Mutating an antibody against a bacterial DUF433 protein

The target is a bacterial DUF433 domain-containing protein, or possibly one domain of it: MSRLERIVIDPEVVHGRPRVRGTRMRVTDVLSLLAAGAAESEILQNYPYLTADDIKACLEYAAAQADHAVLIAS

The starting antibody Fv, with heavy (H:) and light (L:) chains each numbered sequentially, is: VH: QVQLVQSGAEVKKPGASVKVSCKASGYTFLRYFIQWVRQAPGQGLEWMGEILFELGSTEYTENFKDRVTMTRDTSTSTVYMELSSLRSEDTAVYYCAREDYYGRRTHLEPVWGQGTLVTVSS VL: DIQMTQSPSSLSASVGDRVTITCGASENVYNYLNWYQQKPGKAPKLLIYGASYLEDGVPSRFSGSGSGTDFTLTISSLQPEDFATYYCQNTYSSVFTFGQGTKVEIK

Co-folded model of the target and the binder:
């Protein structure tokens, strides 16, 4: 499964919050745990429905979003 | 046996707010999402939103996002749902639920609260 | 939000009948679909998760099938305790919408 296929966004919601496919966990929930200092192994232990690939997908999604230029007409 | 115990029935006037509690007995909520679902008399189920207990992070439906606030108290293993600007259409039974069924591997027994009747009348 | 449309809205059936209830999603939800049973005055009870997986303790006469946008709940031989309202729920999107319900009544 490609990294993008692990992340789901509701297509009917403008600025929908991306989520790990097959879970209720949002990308921002995973990132917030990492930012609070949780190790990957700790997250996987505490959230057993996540995999290491899911955490990686959240990071790669965030990196891709941060790398995209937003062209705003001024 | 794990239980979610909700606060008692409420009678409110239009324009007021209501805050319903949902307390887990015998475990921590850390990794769990607690969902809120309501059901008006004679009507179907309406998913309102959810809260991730560990972080306090929330997701609400468009219909409720401007009027609902979900919070939690980690010391008491309790979540709260507050609905403001009540209307007669908000008369319903409000359920909290813990469910981890996503079509994926980890499976916990679903647990629903007993429901809280909120009646909005003048 | 993904709309979930159940059919029929109600049906009458006899004990022993085979009952089929359908649920259509407005968008692809893959297999992220739950089925619930609800009796009056009670909280909903999960029957099927992931479109086809039977929840522990649920009788084998219940089965689920489908994927994508078209889903079916089947009760192979209706029992007296099966007269209830049944709901499908999308668990794919960020908003986990329910179908409007199908009431199964005694004929």
């Amino acid at each position: 499964m490609s990294r993008l296929e692990r992340i789901v966004i509701d297509p009917e919601v403008v600025h929908g919050r991306p989520r790990v496919r097959g879970t209720r966990m949002r990308v921002t929930d995973v990132l917030s745990l990492l930012a609070a200092g949780a190790a990957e192994s700790e997250i996987l232990q505490n959230y057993p429905y996540l995999t290491a690939d899911d955490i990686k997908a959240c990071l790669e999604y965030a990196a891709a979003q941060a790398d995209h230029a937003v062209l705003i007409a001024s | 046996q794990v239980q979610l115990v909700q606060s008692g029935a409420e009678v409110k006037k239009p324009g007021a707010s209501v805050k319903v509690s949902c307390k887990a007995s015998g475990y921590t909520f850390l990794r769990y999402f607690i969902q809120w679902v309501r059901q008006a008399p004679g009507q179907g189920l309406e998913w309102m939103g959810e809260i991730l207990f560990e972080l306090g992070s929330t997701e609400y439906t468009e219909n409720f996002k401007d009027r609902v606030t979900m919070t939690r108290d980690t010391s008491t293993s309790t979540v709260y749902m507050e609905l403001s600007s009540l209307r007669s259409e908000d008369t319903a039974v409000y359920y909290c639920a813990r469910e981890d069924y996503y079509g994926r591997r980890t499976h916990l027994e679903p647990v629903w609260g007993q429901g809280t009747l909120v009646t909005v009348s003048s | 939000d993904i709309q979930m449309t159940q059919s029929p809205s109600s049906l009458s059936a006899s004990v022993g009948d085979r009952v089929t209830i359908t649920c259509g999603a407005s968008e692809n939800v893959y297999n992220y679909l739950n089925w619930y049973q609800q009796k009056p005055g009670k909280a909903p009870k999960l029957l099927i998760y992931g479109a086809s997986y039977l929840e522990d303790g649920v009788p084998s006469r219940f089965s689920g099938s489908g994927s994508g946008t078209d889903f079916t709940l089947t009760i192979s031989s209706l029992q007296p305790e099966d007269f209830a309202t049944y709901y499908c729920q999308n668990t794919y999107s960020s908003v986990f919408t329910f179908g409007q319900g199908t009431k199964v009544e005694i004929k």

All structures and outcomes here are a model's unverified predictions, with nothing measured.

The first round tries H:F33->L + H:L52->F. H:F33 rests against the target's R24 and M25, and H:L52 against M25 and D29 (residues without a prefix always belong to the target). Does the swap improve predicted recognition? No, recognition worsens, and the model cannot place the variant with confidence. Both positions remain hydrophobic, so the shape of the fit around M25 may be what suffers. The starting design stays as the reference, the best design so far.

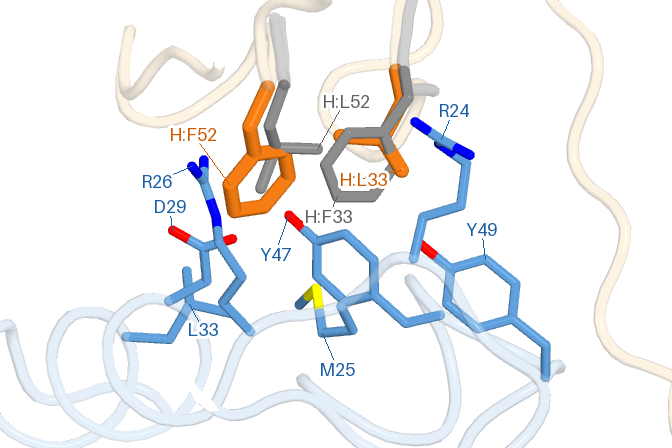
H:F33->L + H:L52->F near target R24, M25 and D29, with old side chains in gray, new ones in orange and target residues in blue. In every panel, a dashed line is a polar contact in that particular model; only those that persist from model to model count as bonds in the text.

Next comes H:F33->W + H:Y102->F, where H:Y102, in CDR-H3, lies along G22, T23 and R24. Is this variant predicted to be less sticky? Yes, less sticky, again with no dependable binding geometry. Tryptophan may be too large for the space by R24 and M25, but the lost tyrosine hydroxyl could also be responsible.

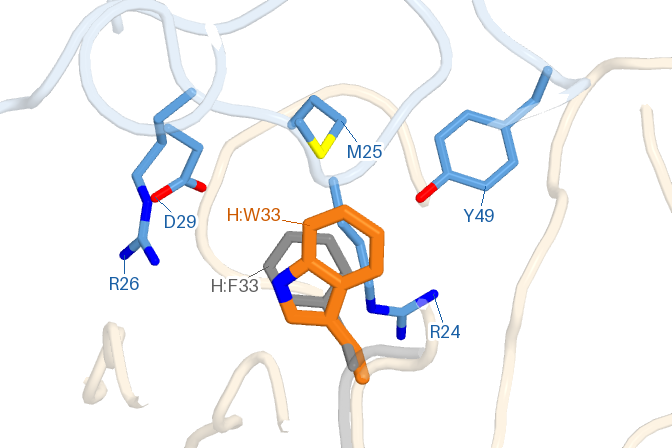
H:F33->W beside target R24 and M25.

H:E50 forms a salt bridge with R24. Would H:E50->R + H:Y102->L, which also removes the ring lying along G22 to R24, help or hurt? It hurts in the model, which finds no convincing arrangement. A positive charge now replaces R24's negative partner, making repulsion a plausible contributor.

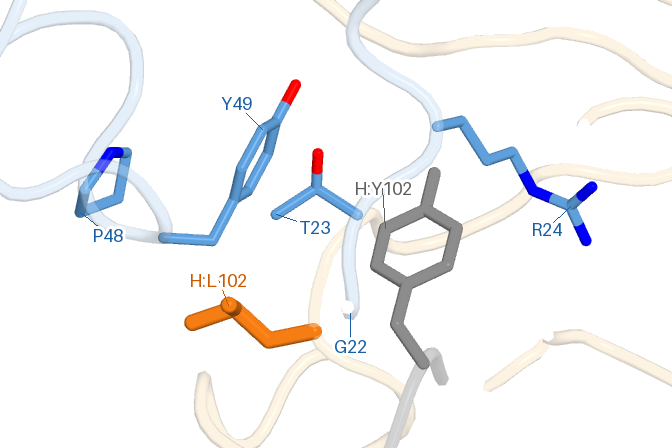
H:Y102->L near target G22, T23 and R24, with the variant laid onto the earlier design's pose.

H:E50->P + L:Y32->F replaces that same salt-bridging glutamate along with a light-chain tyrosine that touches G22. What would you expect it to do to binding? Probably weaken it, according to the prediction, and the placement is uncertain. Proline cannot pair with R24 and may distort the backbone, though its effect is entangled with the light-chain mutation.

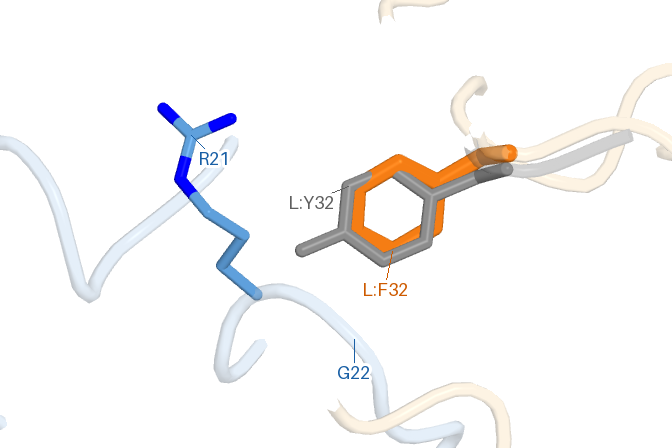
L:Y32->F near target R21 and G22, with the variant laid onto the earlier design's pose.

H:Y102->F on its own keeps the ring that meets G22, T23 and R24 and removes only the hydroxyl. Is it a stronger predicted binder than the reference? No, weaker, with no reliable docking. The hydroxyl seems to matter in the starting design, although the contacts do not show why. This also means the second round's loss cannot simply be blamed on tryptophan.

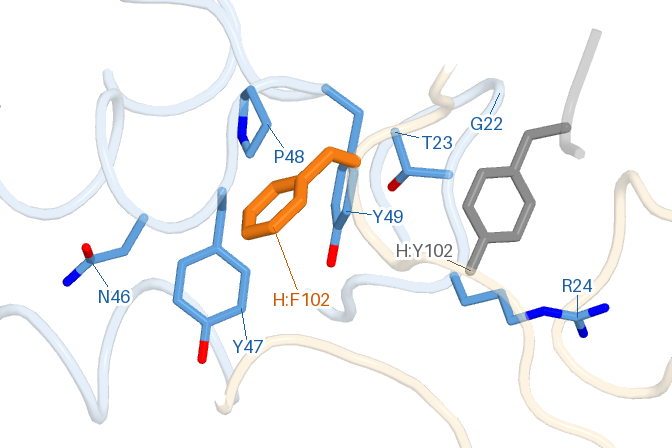
H:Y102->F near target G22, T23 and R24, with the variant laid onto the earlier design's pose.

H:S57 hydrogen bonds to D29. Does H:S57->Y + H:Y102->T, again replacing the ring next to G22 to R24, improve recognition? No, predicted recognition worsens sharply, and the model cannot settle on a complex. A tyrosine probably cannot put its hydroxyl where the short serine does, and threonine covers much less surface than the ring it replaces.

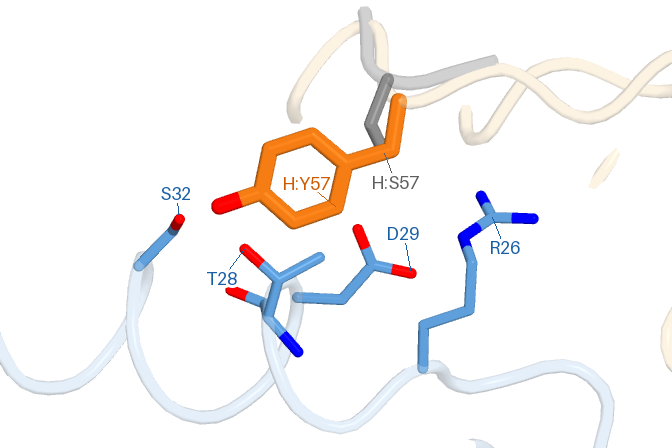
H:S57->Y near target R26 and D29, with the variant laid onto the earlier design's pose.

H:T106 touches Y49, and L:F96 leans on R24. With H:T106->M + L:F96->K, does the modelled binder become less sticky? Yes, much less, and its position on the target is unresolved. Lysine would bring a positive charge up to R24, while the longer methionine might crowd Y49. None of the mutations so far is kept.

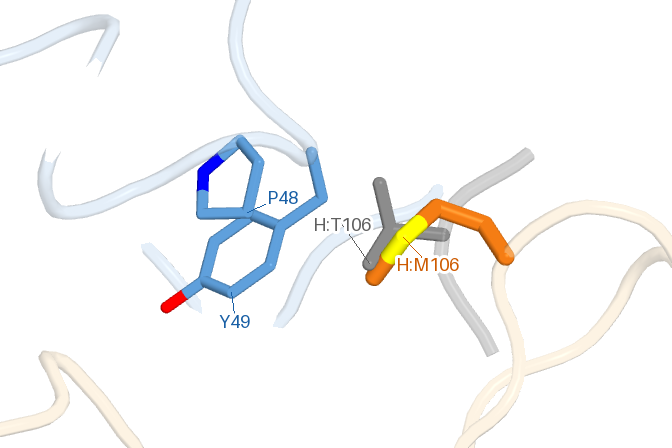
H:T106->M near target P48 and Y49, with the variant laid onto the earlier design's pose.

H:R31 contacts N46, Y47 and P48, and its backbone hydrogen bonds to Y49. Would H:R31->K + L:F96->Y, which also adds a hydroxyl to the ring beside R24, help or hurt? It is predicted to help, and the variant becomes the reference. H:K31 keeps only the N46 and Y47 contacts, while L:Y96 stays against R24 and adds a hydrogen bond to it.

Elsewhere, H:L52 trades M25 for Y47, H:R104 reaches Y49, and H:R105 loses its hydrogen bond to the Y49 backbone and its salt bridge with D54. With so much shifting, no single contact can claim the gain.

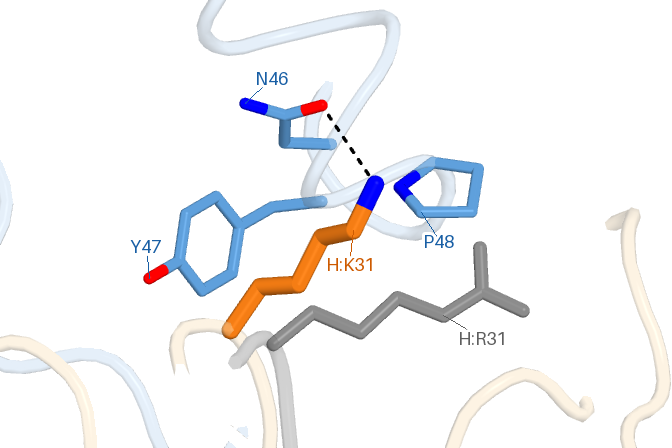
H:R31->K beside target N46, Y47 and P48.

L:Y32 touches G22, while L:Y92 hydrogen bonds to R19 through its backbone and also bonds to R21. What should L:Y32->W + L:Y92->R do to binding? The model says it weakens it greatly and offers no trustworthy structure, so the pair is dropped. Another arginine near R19 and R21 may be repelled, and tryptophan may not fit against G22.

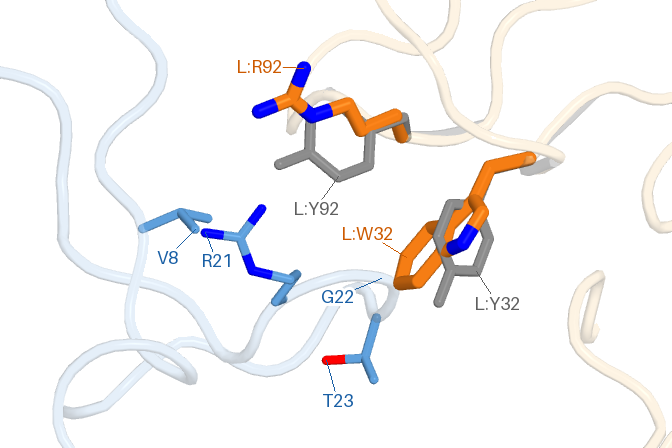
L:Y32->W + L:Y92->R near target R21 and G22, with the variant laid onto the earlier design's pose.

In the current reference, H:K31 lies against N46 and Y47, and H:Y102 no longer holds a consistent contact with the target. Is H:K31->H + H:Y102->K a stronger binder? Yes, it is predicted to be stronger, and both mutations carry forward. H:H31 touches the same two residues, and H:K102 has no persistent partner, so the contacts leave the gain unexplained. H:Y102 may have become easier to replace once it stopped engaging the target.

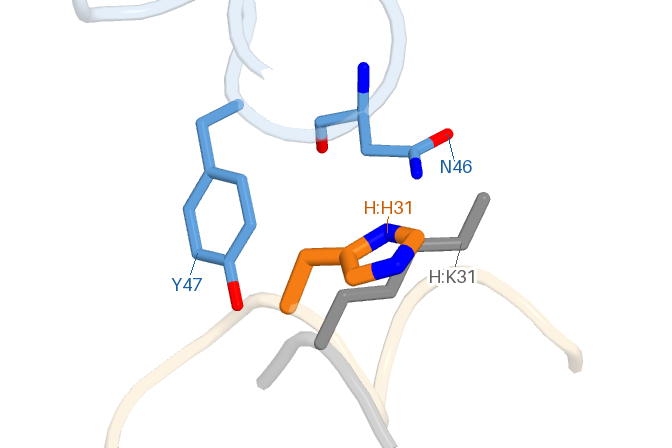
H:K31->H beside target N46 and Y47.

H:L55 sits against D29, S32 and L33 at a target helix, and H:Y101 against R24 and Y49. Does H:L55->H + H:Y101->A improve predicted recognition? No, it worsens greatly, with the docking left in doubt, and the reference stands. Histidine is a more polar neighbor for L33, and alanine leaves little side chain to reach the target. Either could be costly.

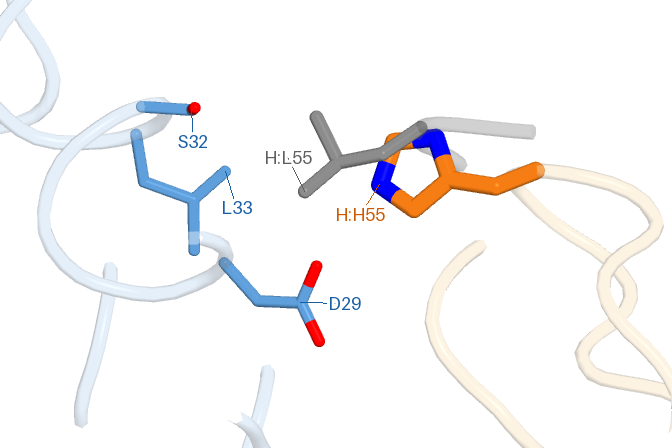
H:L55->H beside target D29, S32 and L33.

L:Y96 still rests on R24, though its hydrogen bond no longer shows in this reference. With L:Y96->L alone, does the binder become less sticky? No, the model makes it stickier, and it becomes the new reference. Leucine keeps the R24 contact, and L:Y92 regains a hydrogen bond to R21. Neither a ring nor a hydroxyl appears necessary here, and the smaller, uncharged side chain may let CDR-L3 settle better.

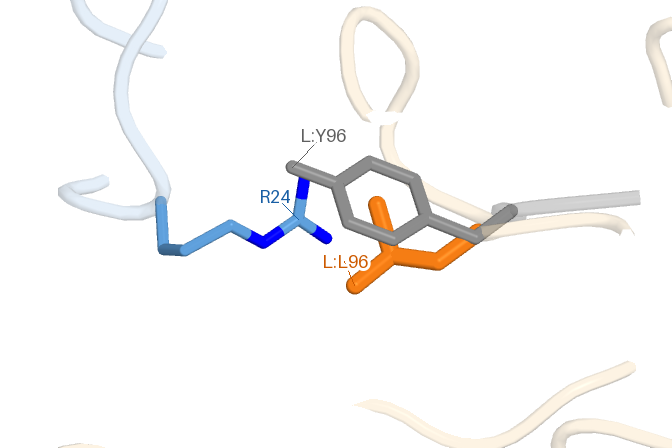
L:Y96->L beside target R24.

L:S94 hydrogen bonds to D10 and R24 through its backbone and makes a further hydrogen bond to D10, while L:Y32 touches G22. Would L:Y32->L + L:S94->K help or hurt? It hurts badly in the prediction, no clear binding mode emerges, and it is discarded. Lysine might seem a good partner for D10, but it is much longer than serine and would sit among R17, R19 and R24. Losing the ring at G22 may add to the cost.

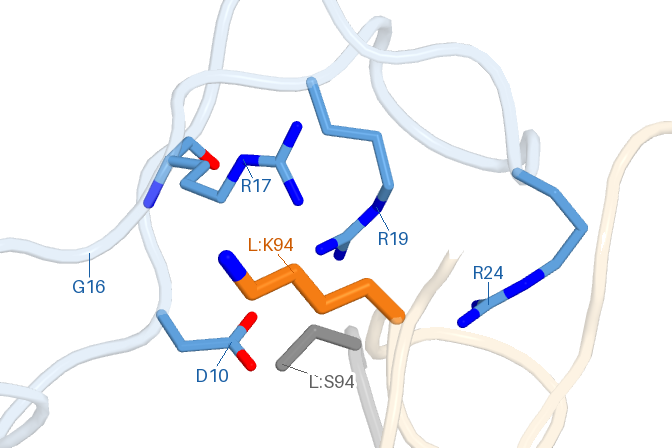
L:S94->K near target D10, R17, R19 and R24, with the variant laid onto the earlier design's pose.

H:Y101 now contacts P48 and Y49, and H:R104 has no lasting partner on the target. What would you expect from H:Y101->Q + H:R104->D? Probably stronger binding, says the model, and this pair enters the reference. H:Q101 hydrogen bonds to the G22 backbone and touches T23 and Y49, while H:D104 makes no regular contact.

H:R105 gains a hydrogen bond to the R21 backbone and a contact with G22, despite approaching the like-charged R6, and H:E59 loses its salt bridge with R17. Glutamine's amide may anchor the loop, and aspartate may suit an arginine-rich surface, but their contributions cannot be separated.

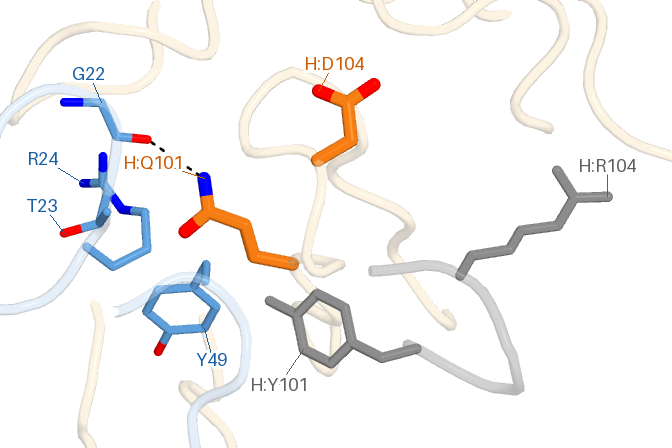
H:Y101->Q + H:R104->D near target G22, T23 and Y49, with the old binder laid onto the new pose.

H:L55->A + H:Q101->R replaces the leucine against D29, S32 and L33 and the glutamine that meets G22, T23 and Y49. Is this a stronger predicted binder than the reference? No, far weaker, and it is not kept. Neither new residue holds a contact, although H:E59 recovers its salt bridge with R17. Alanine is probably too short to reach the helix, and arginine may be too long and too positive for the glutamine's site.

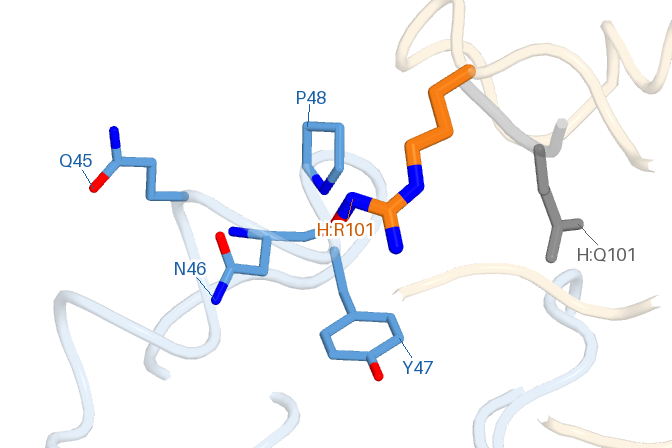
H:Q101->R near target N46, Y47 and P48, with the old binder laid onto the new pose.

The best design overall carries H:R31->H + H:Y101->Q + H:Y102->K + H:R104->D + L:F96->L. It is predicted to bind far better than the start, and its interface is modelled with confidence.

Its sequence is: VH: QVQLVQSGAEVKKPGASVKVSCKASGYTFLHYFIQWVRQAPGQGLEWMGEILFELGSTEYTENFKDRVTMTRDTSTSTVYMELSSLRSEDTAVYYCAREDQKGDRTHLEPVWGQGTLVTVSS VL: DIQMTQSPSSLSASVGDRVTITCGASENVYNYLNWYQQKPGKAPKLLIYGASYLEDGVPSRFSGSGSGTDFTLTISSLQPEDFATYYCQNTYSSVLTFGQGTKVEIK

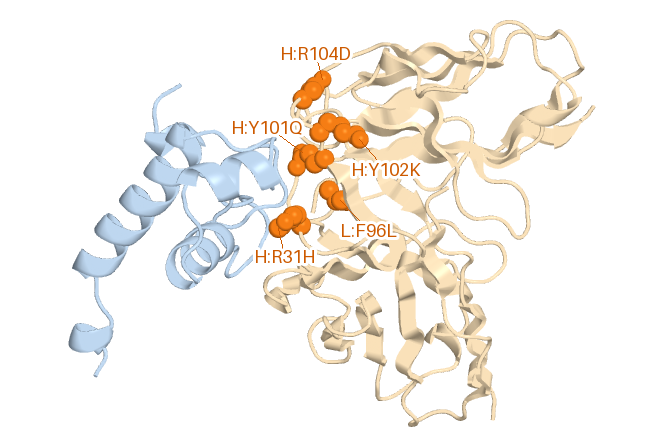
The whole final complex, with the target in pale blue, the binder in pale orange and side chains that differ from the start as orange spheres.

The predictions favor a binder built around R24, with an acid at H:E50 to pair with it and uncharged side chains at H:F33 and L:L96 to flank it. Leucine over tyrosine at L:96 is the one improvement isolated by a single mutation. Around M25 to L33, they favor leucines at H:52 and H:55, a small hydrogen bonder at H:S57 for R26 and D29, and an acid at H:E59 for R26.

Along R19 to T23, the favored design keeps rings at L:Y32 and L:Y92 and offers backbone hydrogen bond partners in H:Q101 and H:R105, the latter also pairing with D54. A small serine at L:94 serves D10 and R24, and H:H31 and H:E54 hydrogen bond to N46 and Y47, respectively.

The predictions argue against new positive charges aimed at the target's arginines, bulky replacements for the two serines, and giving up H:L55, though this evidence comes from paired mutations. Positive charge is tolerated at H:K102, which makes no steady contact, so check what a residue touches in the current design before deciding what it can become.